# A nanobody at the sheet edge of TusA

The target was TusA, a small sulfur-carrying protein from Pseudomonadota. The site comprised the edge of its β-sheet, the sheet's exposed face and a neighbouring helix.

Target sequence: MYCPEPVMLLHNKIRDIAEGDLLRVIATDPSTERDIPKFCLYLGHELLETGQDGDRYVYLIKKKAET

Starting nanobody: QVQLVESGGGLVQAGDSLRLSCAASGRPISLDSIGWFRQALGKEREFVAVILRSGSSTYYTDSVKGRFTISRDNAKNTVYLQMNSLKPEDTAVYYCARIPEIDISGRSNDHDGYYWGQGTQVTVSS

Computed backbone of the complex, before any changes:
Amino acid sequence: MYCPEPVMLLHNKIRDIAEGDLLRVIATDPSTERDIPKFCLYLGHELLETGQDGDRYVYLIKKKAET
Amino acid sequence: QVQLVESGGGLVQAGDSLRLSCAASGRPISLDSIGWFRQALGKEREFVAVILRSGSSTYYTDSVKGRFTISRDNAKNTVYLQMNSLKPEDTAVYYCARIPEIDISGRSNDHDGYYWGQGTQVTVSS
């Protein structure tokens, strides 16, 4: 899977939180509307919120629990 | 820098209500997304509810929808969890926490880890 720089930053940050924890994500690139749901789908994370806050795209992710 | 202190826990009977408070100091609560989590004896910590810093959007885990309400009072620098129709399964230590945020646009915005309170015990007897 191609991993654009914004998605790589997200991937690295998610490693720093525990399973089942939440992370709020702010972006300005409209391509994240496709890329972040894909990231969550492929890695099994739960995407709780997508939206906009002014000129920013906002996301709320819950880290999957692994076996 | 930010400190979060939970209060309002206790022993109640099934069907009762409780209101938990998460008082913040050192930083305005309006700048953070605040969540409630709980950990029952012998179980992993689980998400309960969150209120986002902008727009005050709220999200709940399925087992508490319609019974619990999260709210924020910026003037009192406090987030509340109103817990109605309590069940024995709600028995846990309840923690409030500031949700971390990352700006992936490359701006030099701050991104922080979790800040957790000390927890408050809620016990619901049948």

Residues are numbered sequentially along each chain, not by an antibody scheme. All structures here were computed, as was the direction of each binding change, and no measurement confirmed them.

At the start, the binder's CDR3 ran alongside target residues R24 to I26, pairing backbone to backbone like an extra strand. CDR2 lay over the sheet, and the framework met target D21 and L22. Each mutant was made from, and compared with, the best design so far, which we will call the working design.

## CDR3 and the charges beside CDR2

We began with I99→Y, R107→K and H111→E. Binder I99 had rested on target L22 and L23, R107 near the like-charged target R56, and H111 against target K13. The predicted effect was strongly negative. No reliable pose emerged, so we can only guess that tyrosine was too bulky for the space by the leucines.

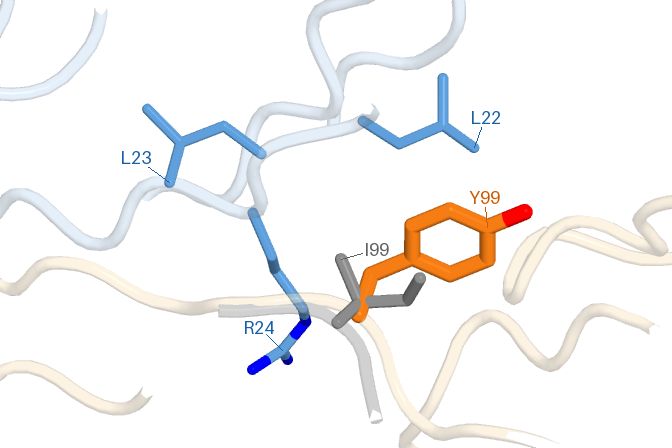
I99→Y near target L22, L23 and R24, with the old side chain gray, the new one orange and target residues blue. Throughout, dashed lines are the polar contacts of just the one model drawn; only those that persist from model to model count as bonds in the text.

Next came S54→D and S57→R in CDR2. S54 had hydrogen-bonded to target R24, while S57 had no steady partner. Computed binding went up, and this became the working design. R57 formed a salt bridge with target E49, a possible source of the gain, although both new residues also sat near like charges: R57 by target R24, D54 by target D53.

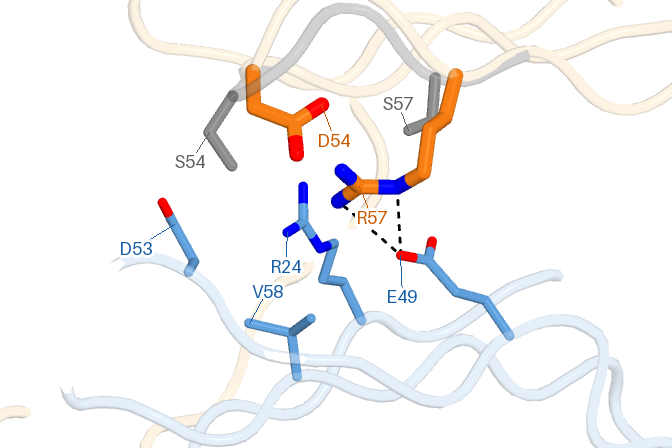
S54→D and S57→R with target R24, E49, D53 and V58.

The third mutant combined I102→L, I104→F and H111→Y. I102 had touched target K13, L23 and V25, I104 had touched target P6, V25 and A27, and H111 now lacked a steady contact. The set was predicted to be neutral and was not kept. L102 shifted toward target L10, F104 added target L9, and Y111 reached target K13. Gains and losses may have cancelled.

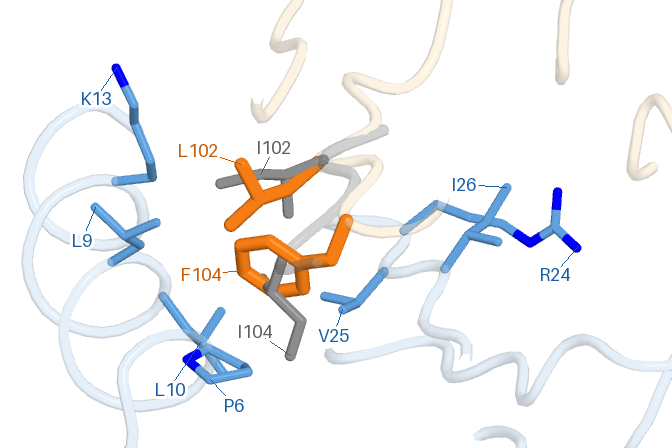
I104→F and I102→L among target P6, L9, L10, K13 and V25.

Then we tried L52→S, R53→S and E101→V. L52 had covered target L60, binder R53 had sat near target R24 and R56, and E101 had lain across target R24 and I26. This mutant was predicted to bind worse. Valine kept the glutamate's partners, but neither serine held a contact, and binder Y59 also left target L60. Uncovering that leucine was a plausible cost.

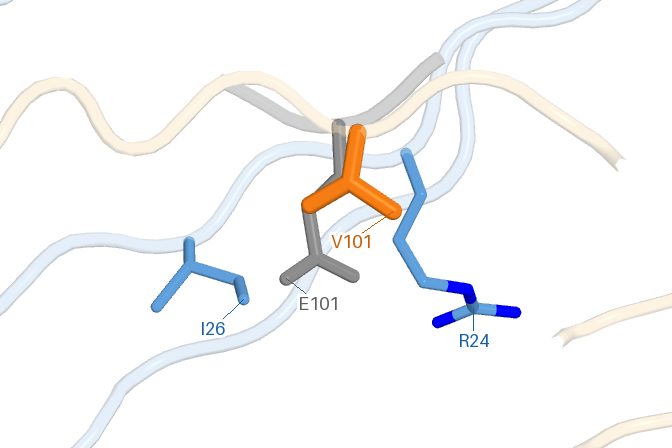
E101→V beside target R24 and I26.

## Around target R24 and the helix

S33→D, I102→L and N109→Y followed. S33, in CDR1, had hydrogen-bonded to target R24, I102 had lain against target K13, L23 and V25, and N109 had no regular partner. The predicted effect was positive, and all three were carried forward. D33 made a salt bridge with R24, L102 traded V25 for target L10, and Y109 made no steady contact. Pairing the arginine with an acid probably helped, though it was not tested alone.

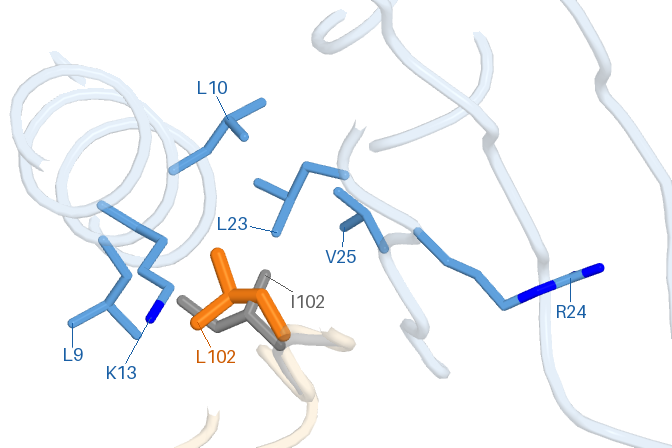
I102→L amid target L9, L10, K13, L23 and V25.

The next mutant carried R57→S, E101→V and H111→Y. R57 had bridged to target E49, E101 had lain on target R24 and I26, and H111 had been free. Together they were predicted to strengthen binding, giving a new working design. The bridge disappeared, V101 kept both partners, and Y111 settled on target K13 and L23. A ring covering the lysine's hydrocarbon stem and the leucine may have contributed. Binder G106 also gained a backbone hydrogen bond to target T28.

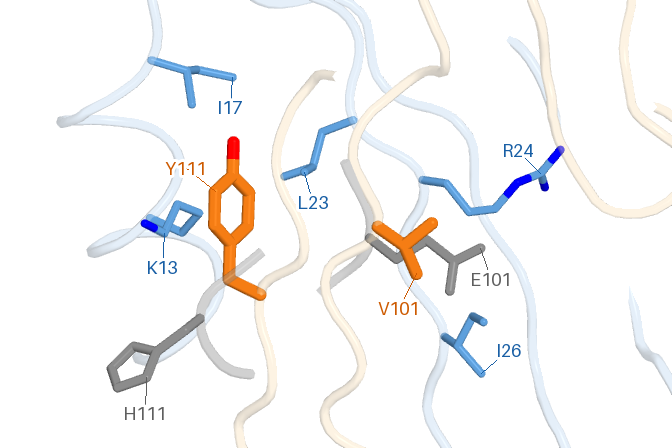
E101→V and H111→Y with target K13, I17, L23, R24 and I26.

## The two ends of the paired strand

We turned to D103→F, I104→W and Y114→N. D103 had touched target I26 and formed a salt bridge with target R56. I104 had nestled among target P6, L9, V25 and A27, and Y114 had hydrogen-bonded to target D21 and the L22 backbone. Computed binding fell sharply. F103 lost the bridge, W104 lost V25, and N114 held nothing steadily. Loosening both ends of CDR3 together was the likely trouble.

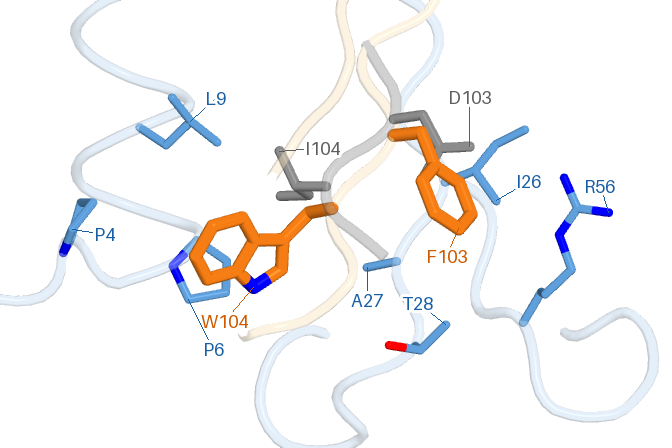
I104→W and D103→F near target P6, L9, I26, A27, T28 and R56.

Another mutant brought R53→S, G106→P and Y109→P. R53 had been near target R24, G106 had bonded to target T28, and Y109 by now leaned on target L9. Predicted binding was essentially unchanged, so the working design stayed. S53 had no steady contact, P106 only grazed T28, and P109 still met L9. Apparently neither the glycine's bond nor the tyrosine's ring was essential.

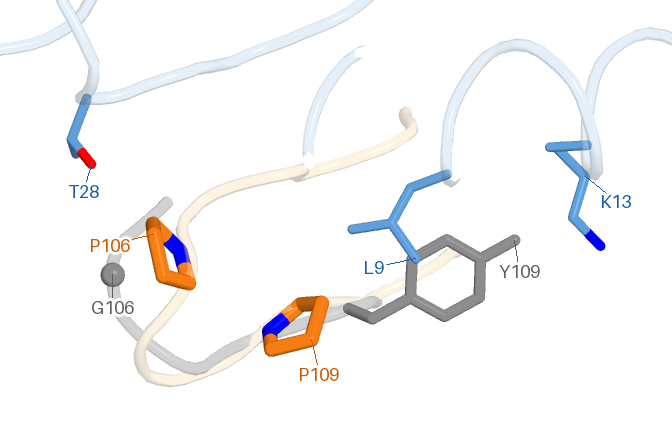
Y109→P and G106→P with target L9, K13 and T28.

R53→S then appeared with G106→Y and Y111→Q. Again R53 had neighboured target R24 and G106 had bonded to target T28, while Y111 had covered target K13 and L23. This combination was predicted to be highly deleterious. Y106 only brushed target R56, and S53 and Q111 had no steady partners. Since the previous mutant tolerated S53, suspicion fell on the lost ring at 111 or the added bulk at 106.

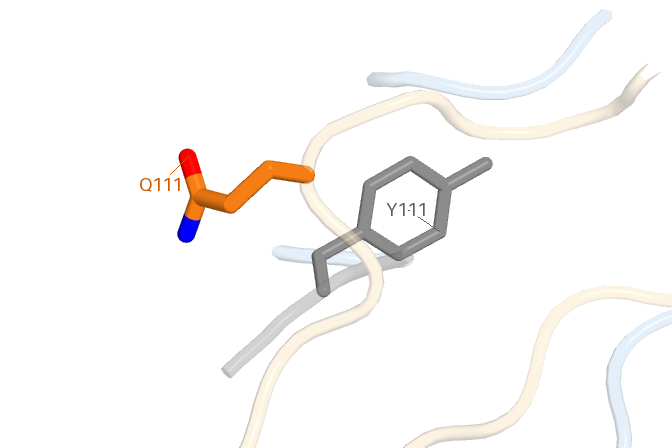
Y111→Q, with the old binder laid onto the new pose and no target residue close enough to draw.

With V50→L, V101→T and Y114→H, we replaced a valine on target L22, a valine on target R24 and I26, and the tyrosine bonded to target D21 and L22. The mutant was predicted to bind far worse. T101 kept its partners, but L50 made only glancing contact with target L22 and L60, and H114 with D21. The weakened hold on this end of the strand probably mattered.

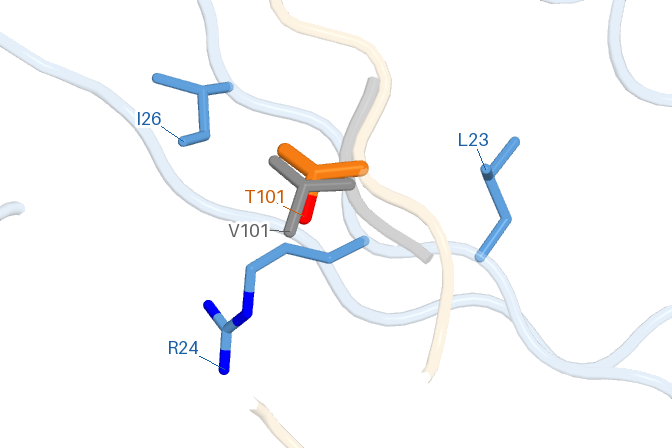
V101→T next to target L23, R24 and I26.

## The groove between helix and sheet

Next we examined V101→I, L102→I and I104→R. V101 had lain on target R24 and I26, L102 on target L10, K13 and L23, and I104 among target P6, L9, V25 and A27. Computed binding dropped steeply. Both new isoleucines retained the old contacts, but R104 abandoned the nonpolar patch for a salt bridge with target E5. An exposed ion pair was probably poor compensation for that packing.

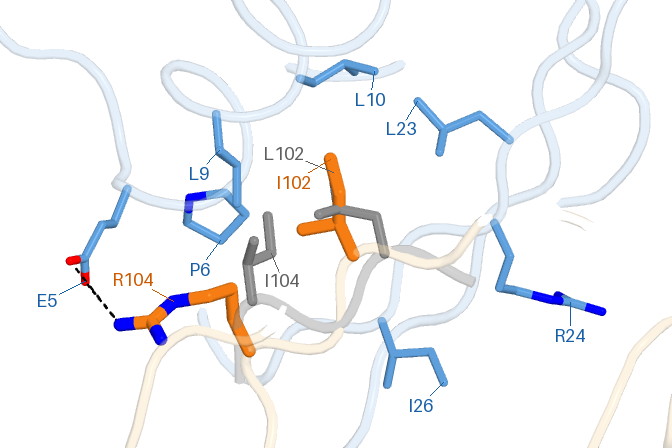
L102→I and I104→R with target E5, P6, L9, L10 and L23.

D33→A, L102→D and G106→Y altered the acid paired with target R24, the leucine on target L10, K13 and L23, and the glycine bonded to target T28. The set was predicted to weaken binding severely. No dependable pose remained to inspect. Burying a carboxylate among leucines would be costly, but either other substitution could have shared the blame.

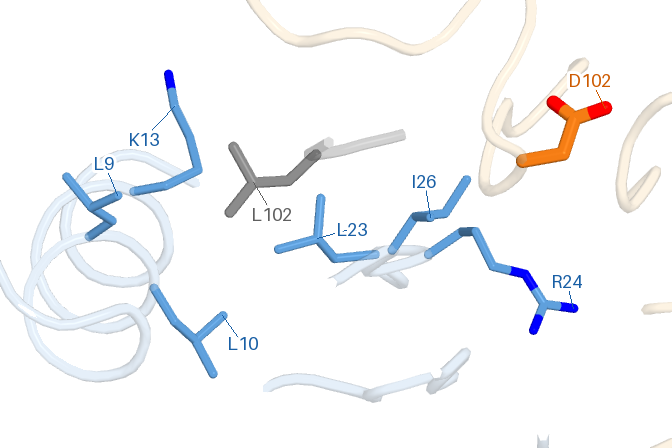
L102→D near target L9, L10, K13 and L23, with the variant laid onto the earlier design's pose.

We then paired S57→R with I104→F. S57 had no steady partner, and I104 had met target P6, L9, V25 and A27. The predicted effect was negative. R57 restored the bridge to target E49, and F104 kept the isoleucine's partners. However, binder L102 lost target L23, and binder S105 and G106 lost target T28, as though the ring had nudged the loop aside.

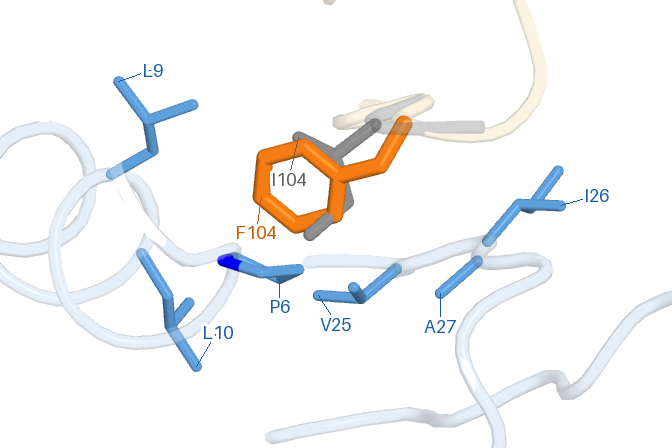
I104→F among target P6, L9, L10, V25 and A27.

I104→F was also tried with S56→G. Binder S56 had no regular contact, and I104 had occupied the same patch around target P6 and V25. Computed binding went down. G56 stayed free, and the same contacts with target L23 and T28 vanished. The repetition implicated phenylalanine in this loop, though it had been part of a neutral set in an earlier background.

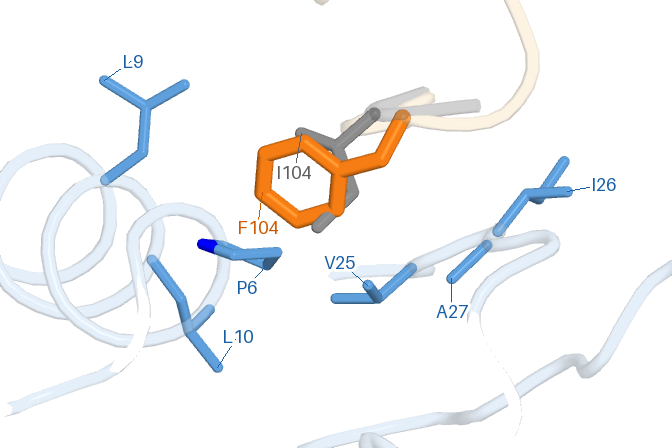
I104→F with target P6, L9, V25, I26 and A27.

For L102→P and Y111→V, both original residues had touched target K13 and L23. L102 had also reached target L10 and paired with the backbone of target R24 and I26. The pair was predicted to be strongly deleterious. P102 lost L10 and the hydrogen bond to R24, as fits a residue with no amide hydrogen, and V111 made no steady contact. Both strand pairing and packing seemed to suffer.

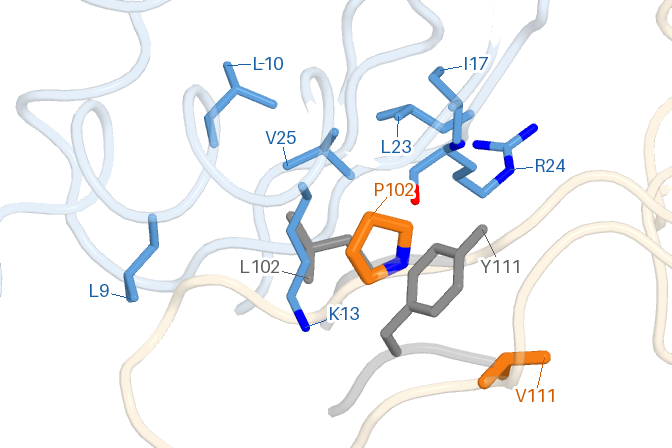
L102→P and Y111→V near target L10, K13, L23 and R24.

Then came L102→S, I104→L and S105→D. L102 had touched target L10, K13 and L23, I104 the patch around target P6 and V25, and S105 target T28. Predicted binding was much weaker. L104 kept its patch and added L10, and D105 hydrogen-bonded to T28, but S102 no longer reached L10. The backbone pairing survived, suggesting that it needed a substantial nonpolar side chain at 102 as well.

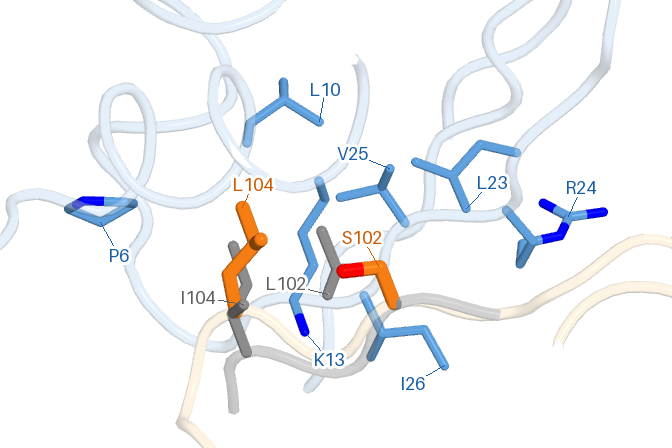
I104→L and L102→S with target P6, L10, K13, L23 and V25.

## CDR3 and the face of the sheet

R53→Y, L102→F and S105→Y were introduced together. R53 had been near target R24, L102 on target L10, K13 and L23, and S105 on target T28. This mutant was predicted to bind worse. Y53 lay against R24, F102 added target L9, and Y105 swung over to target C3, P4, P6 and L9. Binder G106 lost T28 and binder Y109 lost L9, but the contacts did not clearly explain the decline.

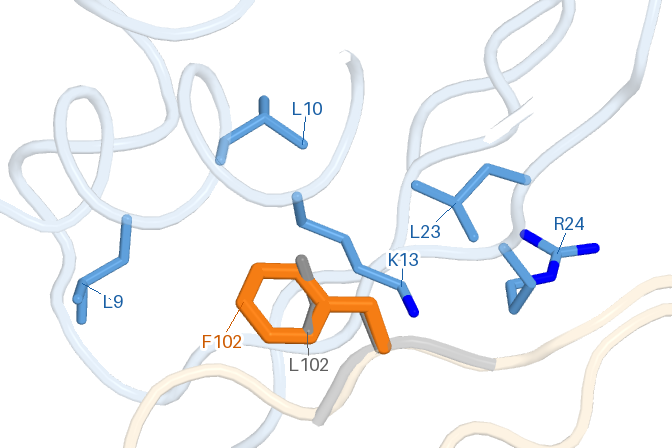
L102→F amid target L9, L10, K13, L23 and R24.

We also tested D33→E, Y59→T and I99→A. D33 had bridged to target R24, Y59 had touched target L48 and bonded to its backbone, and I99 had covered target L22 and L23. The predicted effect was large and negative. E33 kept the bridge but approached the like-charged target E49, T59 lost the hydrogen bond, and A99 lost L23. Repulsion and thinner packing may both have contributed.

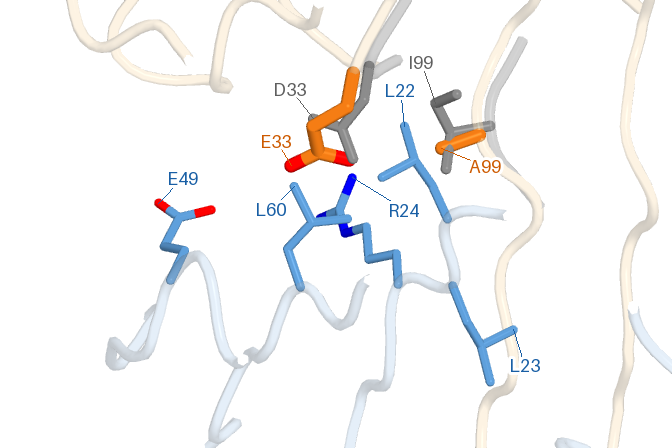
D33→E and I99→A with target L22, L23, R24, E49 and L60.

## What this surface asked of a binder

The best design overall was the sixth mutant, which differed from the start by S33→D, S54→D, E101→V, I102→L, N109→Y and H111→Y. It had a confidently modelled interface and was predicted to bind far better than the starting nanobody.

Final sequence: QVQLVESGGGLVQAGDSLRLSCAASGRPISLDDIGWFRQALGKEREFVAVILRDGSSTYYTDSVKGRFTISRDNAKNTVYLQMNSLKPEDTAVYYCARIPVLDISGRSYDYDGYYWGQGTQVTVSS

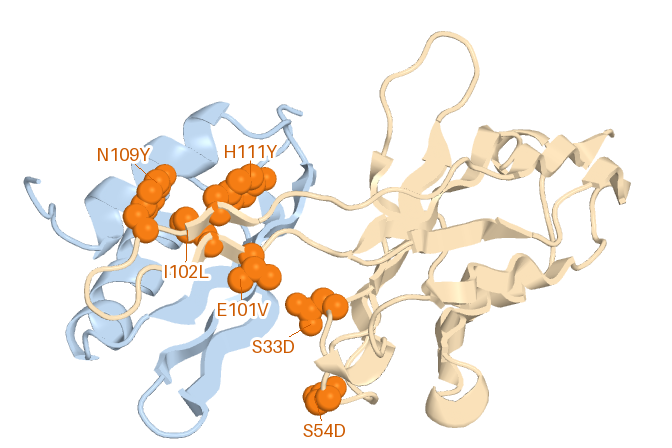
The final complex, with the target pale blue, the binder pale orange and side chains that differ from the start as orange spheres.

Because substitutions came in groups, the lessons for single positions remain inferences. The predictions favored a CDR3 paired with the backbone of target R24 and I26, carrying medium-sized aliphatic side chains: leucine at binder 102 and isoleucine at 104 toward the helix, isoleucine at 99 on target L22 and L23, and valine at 101 across target R24 and I26.

Around that core, they favored tyrosine at binder 111 over target K13 and L23, and tyrosine at 114 by target D21. They also favored aspartates at binder 33 and 103, facing target R24 and R56, and keeping binder V50, L52 and Y59 on the sheet. Binder 53, 57 and 109 appeared less demanding.

The predictions argued against proline or a polar residue at binder 102, a charge or large ring at 104, and smaller side chains at 111 and 114. Extra salt bridges or aromatic contacts brought no predicted gain when the existing packing was disturbed along with them.